# Side-chain replacements in a minibinder against lipoprotein NlpI

The binder covers a mostly helical surface of lipoprotein NlpI from Marine Group I, where aromatic patches lie among charged side chains. It is a 75-residue minibinder that meets this surface chiefly through its second and third helices. All structures and binding outcomes here come from computation, and none has been measured.

Target sequence, possibly one domain of the protein: MSIDKGKSEGGEHDYSNDDELWALVDGFDDLPEDTSFEMAINYYDNALKIKPDHPVLLYRKGGFLCDADNYEEAIKIMDKILEIDSRYVDALFLKSKILSVIGKTEESKECKDRAEKMKEVLFCNQ

Starting binder: SEEDELKEKIIEAMLKFKETKLALNSGKGDKKELAKELMKLYDEIEKLLDEYREKFGGSLAAYKLFNRFFRIIYQ

Predicted structure:
């Protein structure tokens, strides 16, 4: 769904025809590059009021939380994404990285293995 | 500069990804090999984006590059 479904005309692309999502992404790209991470998180919090629980918006917020060393909240967001879209490969990889950073090596490996398998399923089963 | 070189490498890899995805979606060529190439390029681009963020991540530049890649993946 997250990577593998953007393939053809006729509604198979969950994200490609989402004009509201693309408008929100474009609005983020207009932010000055020296905008603080706090303001960037606020941008995505406001975007999530418009598109509640959207996996792409959640993932971006989680990335900023991770860069701000807020690993517990970042993992919670990754888990929320995966509850909505279990095939969100980027969320699995980011969760794996966070788990590695906080010393949970076995959980990190399990998460990475899931990400690699899901990536293969999404690309090779298309 | 090192930053510009890394950014150009990321952009080059993203263009290759886009080309490969268009080939796969068009039904041309070996579907299995094109899918393998997409997985390889995905891994390469994500690693390069992470490196860019780690080295030059005092700004939103890395996240804007990711948004560009996101468009390529999902459109």
């Amino acid at each position: 769904m997250s990577i593998d479904k953007g393939k053809s005309e006729g509604g198979e692309h969950d994200y490609s025809n989402d004009d509201e999502l693309w408008a929100l992404v474009d609005g983020f790209d207009d932010l000055p590059e020296d905008t603080s991470f706090e303001m960037a998180i606020n941008y995505y919090d406001n975007a999530l009021k418009i598109k509640p629980d959207h996996p792409v918006l959640l993932y971006r917020k989680g990335g900023f939380l991770c860069d701000a060393d807020n690993y517990e909240e970042a993992i919670k967001i990754m888990d929320k994404i995966l509850e909505i879209d279990s095939r969100y490969v980027d969320a699995l990889f980011l969760k794996s990285k966070i788990l590695s950073v906080i010393g949970k090596t076995e959980e990190s490996k399990e998460c990475k293995d899931r990400a690699e398998k899901m990536k293969e399923v999404l690309f090779c089963n298309q | 500069s090192e930053e510009d070189e890394l950014k150009e490498k990321i952009i080059e890899a993203m263009l290759k990804f886009k080309e490969t995805k268009l080939a796969l979606n068009s039904g041309k060529g070996d579907k299995k090999e094109l899918a393998k190439e997409l997985m390889k390029l995905y891994d390469e681009i994500e690693k390069l984006l992470d490196e860019y963020r780690e080295k030059f991540g005092g700004s939103l530049a890395a996240y804007k590059l990711f948004n560009r890649f996101f468009r390529i993946i999902y459109q």

On helix 2, binder Tyr42 lies against target Val89, Phe93 and Lys119. On helix 3, binder Leu60 and Tyr63 share the patch formed by target Phe28, Phe37 and Phe64. Every replacement is made in the binder and compared with the reference, meaning the best design so far.

## 1. Met39Ile + Asp50Glu + Arg71Lys

Predicted binding is essentially unchanged, so the reference stays. Ile39 keeps methionine's contacts with target Lys119, Glu120 and Phe123 but misses Cys124. Glu50 preserves the salt bridge to target Lys97, and Lys71 pairs with target Asp29 as well as Asp26. Each replacement retains the original chemical character, which may explain the tie.

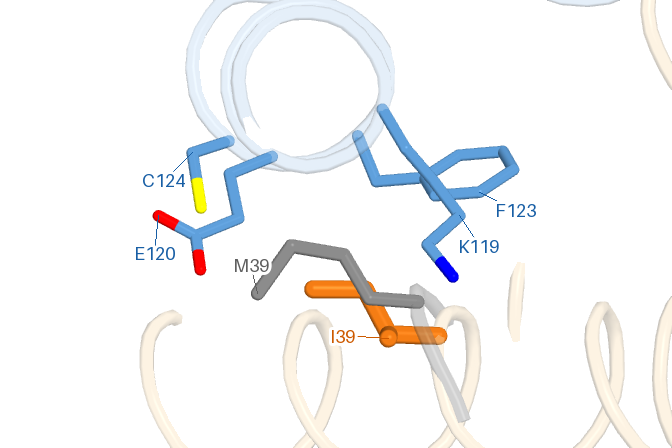
Met39Ile near target Lys119, Glu120, Phe123 and Cys124, with the old side chain gray, the new one orange and target residues blue. Here and below, any dashes link polar atoms that lie close in one sampled model; some don't hold up in repeat predictions, and the text doesn't count them.

## 2. Tyr42Leu + Phe70Leu

The predicted loss is large, and the complex cannot be modelled reliably. In the reference, Tyr42 hydrogen-bonds to target Asp90 besides burying its ring, while Phe70 rests against target Trp22 and Val56. Leucine stays hydrophobic but offers neither a flat ring nor a hydroxyl.

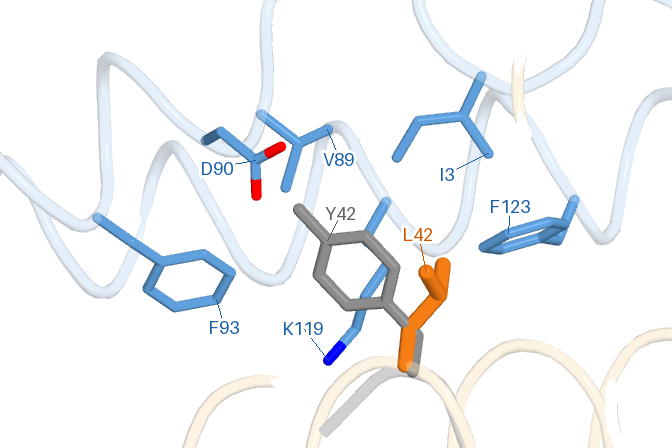
Tyr42Leu overlaid on the reference pose, near target Val89, Asp90 and Phe93.

## 3. Lys31Glu + Met39Phe

This pair is computed to be unfavorable, with no dependable placement on the target. Binder Lys31 has no steady target contact, whereas Met39 fits against target Lys119, Glu120, Phe123 and Cys124. A rigid ring may fit there poorly, though the charge reversal at 31 could also matter.

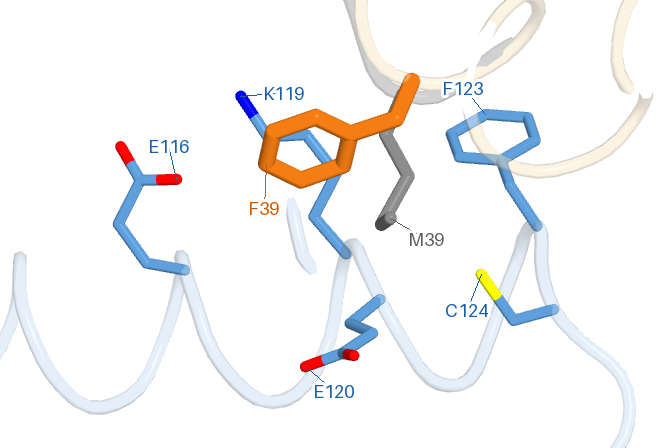
Met39Phe beside target Lys119, Glu120, Phe123 and Cys124.

## 4. Lys31Leu + Met39Gln + Tyr74Met

The variant is expected to be a weaker binder, and its position is uncertain. Glutamine makes position 39 more polar, and methionine removes the ring that touches target Tyr15. Binder Lys31 changes again, so position 39 cannot take the blame alone.

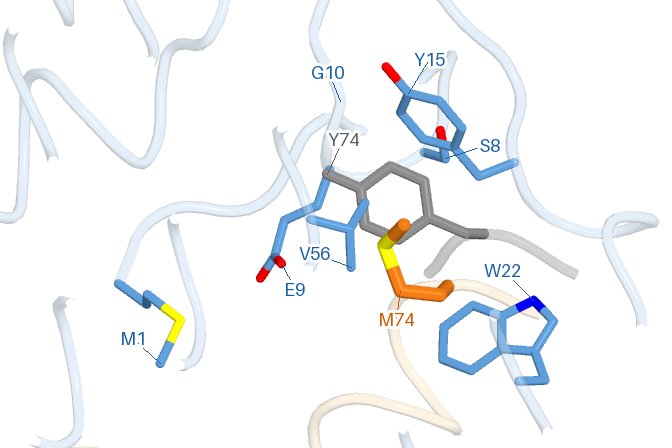
Tyr74Met with target Tyr15, Trp22 and Val56.

## 5. Tyr42Met + Leu60Glu + Phe70Glu

These replacements are predicted to impair binding severely, leaving no trustworthy complex. Binder Leu60 normally nestles among target Phe28, Leu31, Phe37 and Phe64, next to Glu33. Glutamates at 60 and 70 would bring charge onto hydrophobic patches, and Met42 cannot reproduce the hydroxyl bond to target Asp90.

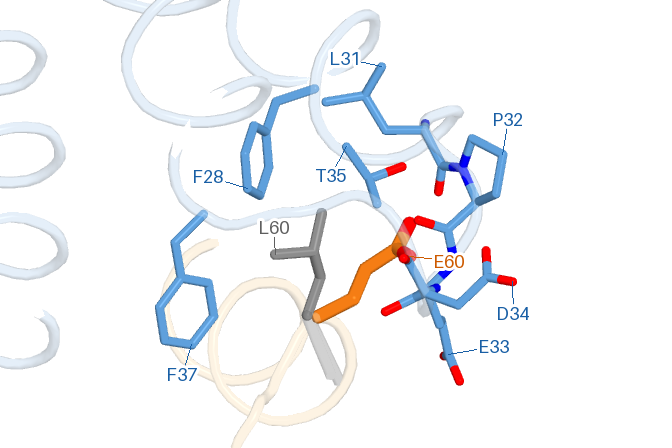
Leu60Glu overlaid on the reference pose, near target Phe28, Leu31, Glu33 and Phe37.

## 6. Tyr63Phe + Asn67Tyr + Phe70Leu

The predicted effect is negative, and no clear binding geometry emerges. Phe63 lacks the hydroxyl that bonds to target Asp67, and Tyr67 puts a bulky ring where asparagine bonds to target Asp29. Losing these polar links is a plausible cause, although the ring at binder position 70 goes too.

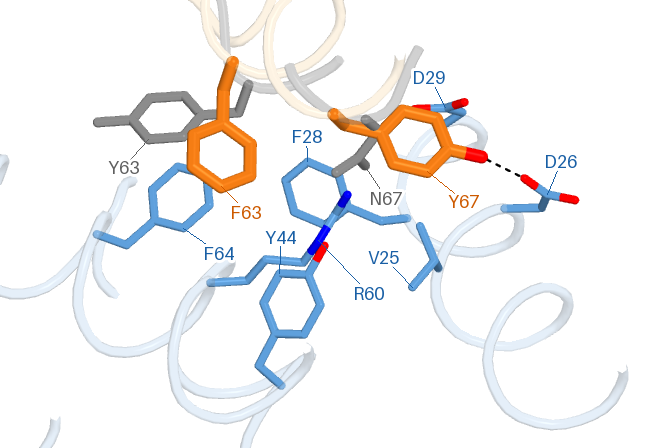
Tyr63Phe and Asn67Tyr among target Phe28, Asp29, Arg60 and Phe64.

## 7. Leu38His + Tyr63Arg

This is a predicted loss, with the binding mode unresolved. Binder Leu38 leans on target Phe123, and Tyr63 on Phe28, Phe37 and Phe64. Both sites become more polar. Arginine could in principle pair with target Asp67, but it would also bring positive charge near target Arg60.

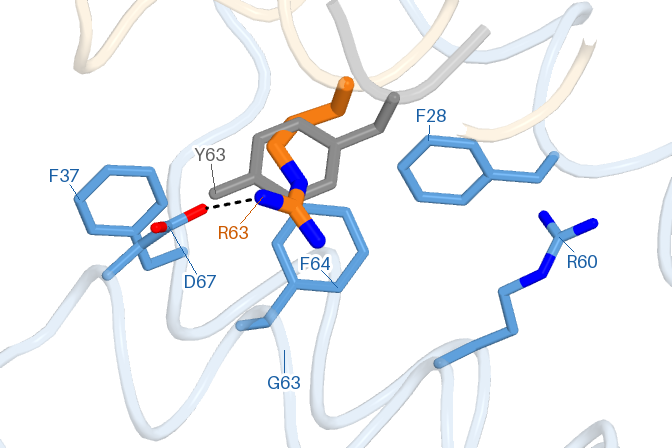
Tyr63Arg near target Phe28, Arg60, Phe64 and Asp67.

## 8. Tyr42Pro + Glu46Ile + Tyr74Met

The combination is computed to be strongly unfavorable and yields no reliable structure of the complex. Proline removes the Tyr42 side-chain contacts and probably distorts helix 2. That could mask any benefit from taking the Glu46 charge away from target Asp90. The Tyr74 ring beside target Tyr15 is also lost.

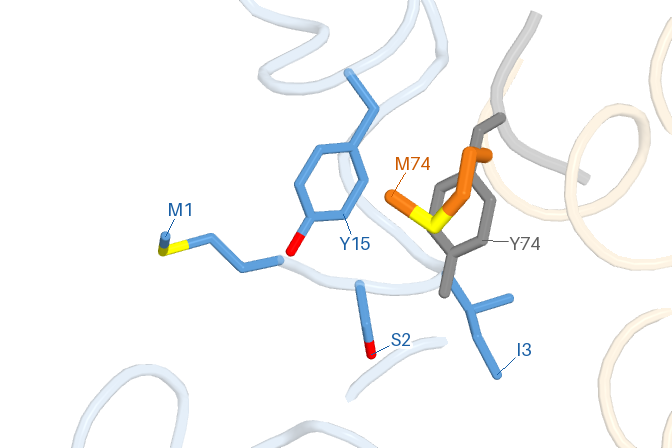
Tyr74Met overlaid on the reference pose, near target Tyr15 and Met1 to Ile3.

## 9. Glu46Asn + Arg71Lys

This pair is predicted to improve binding and becomes the reference. Binder Glu46 sits close to the like-charged target Asp90, whereas Asn46 is neutral and makes no lasting contact. Lys71 keeps arginine's links to target Trp22 and Asp26 and adds Val25. Relief of repulsion is the likelier explanation, since Lys71 also appears in the tie of trial 1, but neither is tested alone.

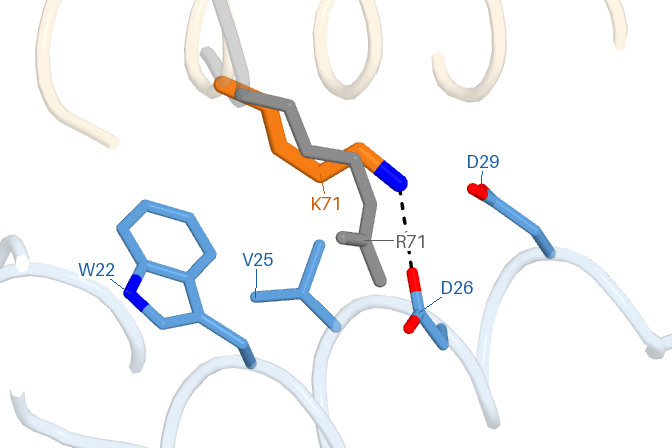
Arg71Lys with target Trp22, Val25, Asp26 and Asp29.

## 10. Arg53Lys + Tyr63His + Phe66Ile

The predicted effect is positive, and all three are carried forward. Lys53 keeps the salt bridge to target Asp67. The smaller His63 gives up target Phe37 but still touches Phe28 and Phe64, and it hydrogen-bonds to Arg60 as well as Asp67. Ile66 retains target Arg60 and releases Tyr59, which binder Phe70 takes up as it leaves target Trp22 and Val56. Binder Asn67 gains a bond to target Tyr44. The richer polar network may outweigh the lost ring contacts.

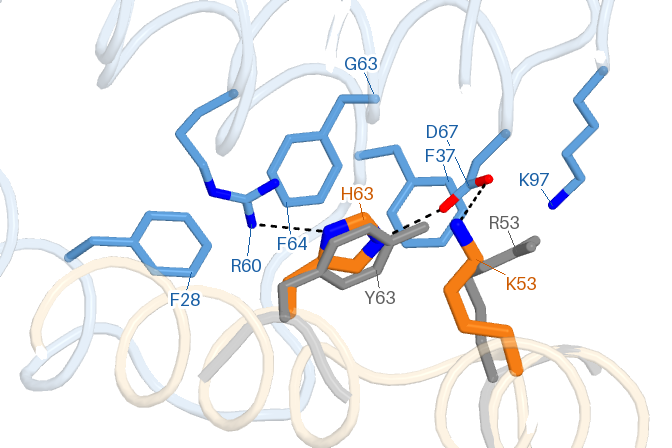
Tyr63His and Arg53Lys near target Phe28, Arg60, Phe64, Asp67 and Lys97.

## 11. Tyr42Ala + Asp50Gly + Leu60Phe

The variant is expected to be a much weaker binder and finds no convincing placement. Alanine strips away the Tyr42 ring, glycine removes the salt bridge to target Lys97, and phenylalanine may crowd the pocket occupied by Leu60. Any of these could contribute.

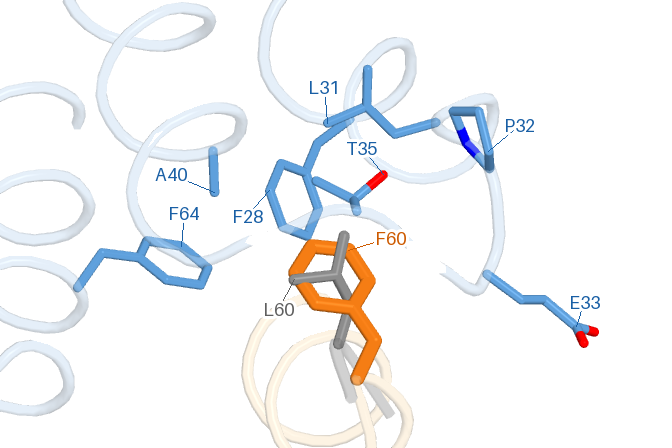
Leu60Phe among target Phe28, Leu31, Thr35 and Phe64.

## 12. Asn46Glu + His63Tyr + Lys71Arg

Restoring these starting residues gives a large predicted loss. Glu46 again faces target Asp90, and Tyr63 regains target Phe37 but forfeits the bonds to Arg60. Arg71 makes the same contacts as lysine. Elsewhere, the links from binder Asp50 to target Lys97 and from binder Tyr74 to target Asp90 disappear. Binder Lys53 and Ile66 remain, so they do not secure the predicted gains by themselves.

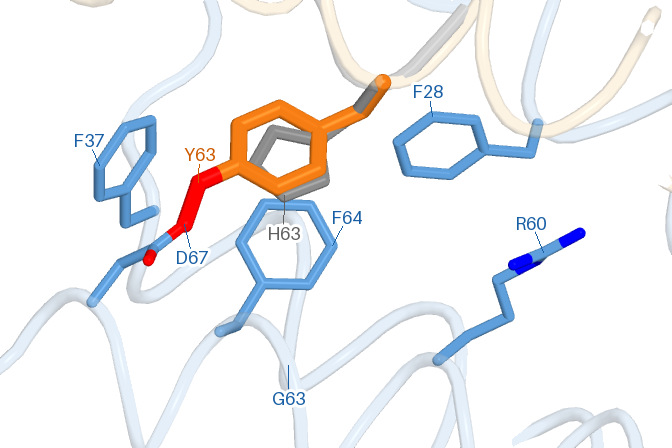
His63Tyr near target Phe37, Arg60, Phe64 and Asp67.

## 13. Tyr42Val + Leu60Asn + Gln75Ala

Predicted binding is heavily impaired, and the arrangement of the complex is unclear. Valine is probably too short to span target Val89, Phe93 and Phe123 as Tyr42 does. Asparagine puts a polar amide in the hydrophobic site of Leu60, and Ala75 trims the side chain that touches target Trp22.

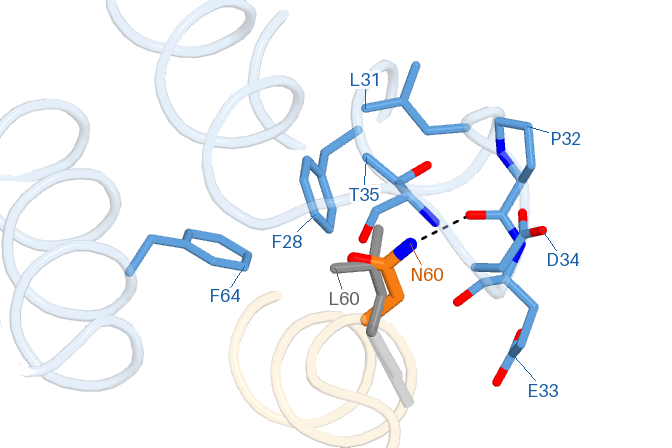
Leu60Asn beside target Phe28, Leu31, Glu33 and Phe64.

## 14. Ala35Gly + Asn46Arg + Phe70Val

This set is computed to be strongly favorable and becomes the reference. Arg46 reaches target Phe93, where asparagine had no steady partner, and its positive charge may suit the vicinity of Asp90. Val70 keeps target Tyr59 but withdraws from Asp90. Gly35 only grazes target Phe123 and Cys124, where alanine rested on Cys124. Arg46 offers the clearest rationale, though credit cannot be separated. A ring at binder position 70 is evidently dispensable in this setting.

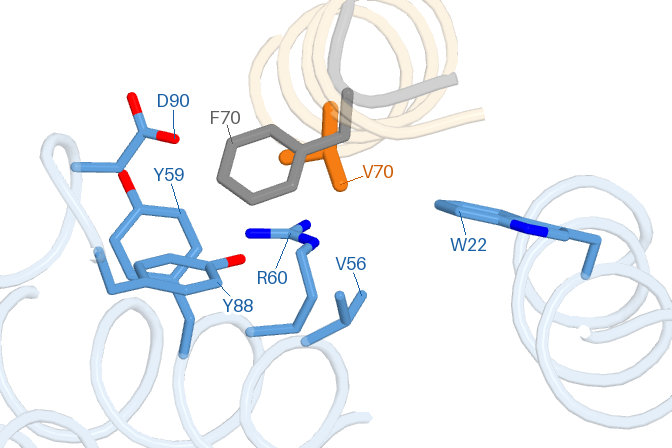
Phe70Val with target Trp22, Val56, Tyr59 and Asp90.

## 15. Asp43Asn + Leu60Ser + Asn67Leu

The predicted effect is strongly negative, with no reliable fit to the target. Asn43 gives up the charge that pairs with target Lys119, and serine would leave much of the Leu60 pocket empty. Leu67 cannot make asparagine's hydrogen bonds to target Asp29, Tyr44, Arg60 and the Val25 backbone.

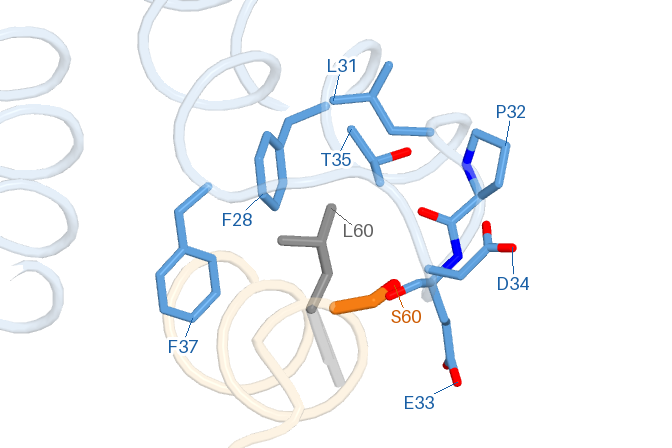
Leu60Ser overlaid on the reference pose, near target Phe28, Leu31 and Phe37.

## 16. Asp50Glu + Gly58Ala + Leu60Met

The result is a predicted gain, and this variant takes over as the reference. The longer Glu50 lies along target Lys97 while keeping the salt bridge. In the binder's loop, Ala58 touches target Phe37 and Asp67, where glycine had no steady contact. Met60 holds target Phe28, Leu31, Glu33 and Thr35 but loses Phe37, Phe64 and the backbone bond to Glu33. Binder Lys64 also sheds some contacts. The new methyl group may compensate by covering Phe37.

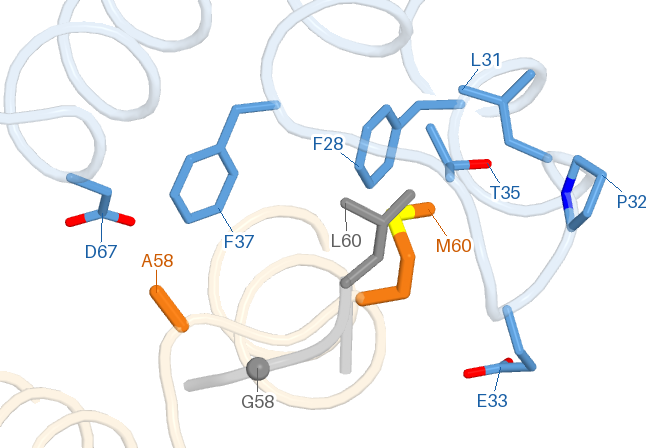
Leu60Met and Gly58Ala near target Phe28, Leu31, Phe37 and Asp67.

## 17. Glu50Lys + Lys64Pro

This pair is predicted to impair binding greatly, and its placement is unresolved. Lys50 would turn attraction to target Lys97 into repulsion. Pro64 removes the lysine that engages target Asp29 and Glu33, and it probably disrupts helix 3.

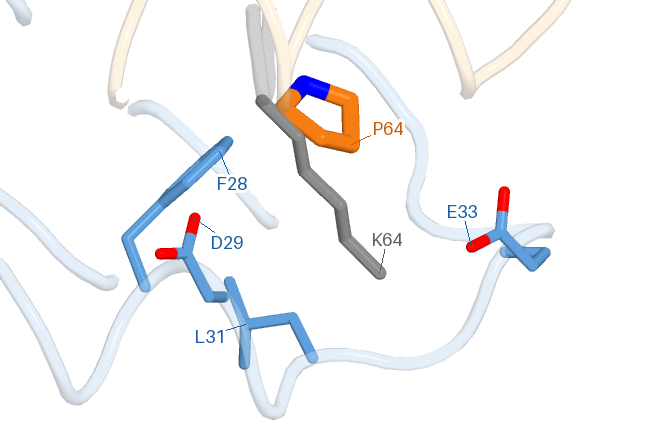
Lys64Pro overlaid on the reference pose, near target Phe28, Asp29, Leu31 and Glu33.

## 18. Met39Asp + Lys64Asn

The predicted effect is about neutral, and the reference is retained. Asp39 trades methionine's broad contact for a salt bridge to target Lys119. Asn64 loses the bridge to target Glu33 and only brushes Phe28 and Asp29. Either the changes offset each other or neither original side chain is essential, which suggests that the loss in trial 17 involves more than the missing Lys64 contacts.

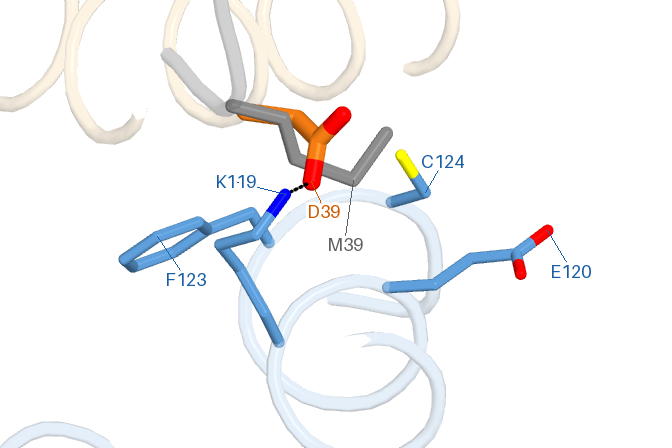
Met39Asp beside target Lys119, Glu120, Phe123 and Cys124.

## 19. Asn25Trp + Ala58Lys + Asn67Tyr

The variant is expected to be a far weaker binder. Position 25 on helix 1 has no steady target contact before or after. Lys58 only skims target Phe37 and loses Asp67. Tyr67 lies against target Tyr59, Arg60 and Phe64 and bonds to the Arg60 backbone, but abandons Asp29 and Val25. The bridge from binder Glu50 to target Lys97 also breaks, suggesting that the larger side chains shift the binder.

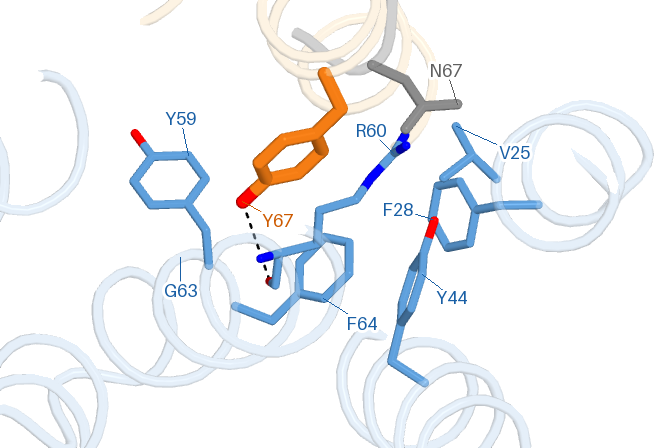
Asn67Tyr among target Val25, Tyr59, Arg60 and Phe64.

## The final design and what the target wants

The best design comes from trial 16. It is expected to be a much stronger binder than the start, and its interface is modelled with confidence. It carries Ala35Gly + Glu46Arg + Asp50Glu + Arg53Lys + Gly58Ala + Leu60Met + Tyr63His + Phe66Ile + Phe70Val + Arg71Lys.

Final binder: SEEDELKEKIIEAMLKFKETKLALNSGKGDKKELGKELMKLYDEIRKLLEEYKEKFGASMAAHKLINRFVKIIYQ

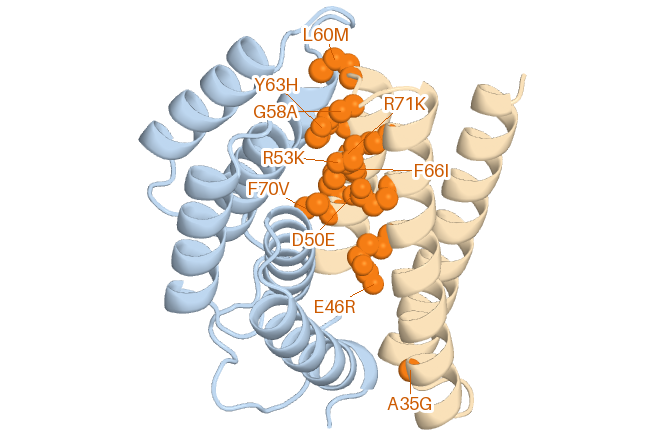
The final complex, with the target pale blue, the binder pale orange and side chains that differ from the start as orange spheres.

Because replacements always come in groups, the preference at any one position is an inference. On helix 2, the predictions favor Tyr42, with its ring against target Phe93 and its hydroxyl bonded to Asp90. Every variant lacking it is a large predicted loss. They also favor arginine at 46 and an acid at 50 facing target Lys97. Position 39 is more permissive, with isoleucine and aspartate both appearing in ties.

In the loop and helix 3, they favor a small alanine at 58 and a nonpolar leucine or methionine at 60. Compact hydrogen-bonding residues suit the center: His63 for target Arg60 and Asp67, and Asn67 for target Asp29 and Arg60. Valine suffices at 70, with Lys71 facing target Asp26 and Asp29, and Tyr74 reaching target Tyr15, Trp22 and Asp90.

The predictions argue against glutamate at binder position 46, lysine at 50, polar or aromatic residues at 60, leucine or tyrosine at 67, and proline within either binding helix.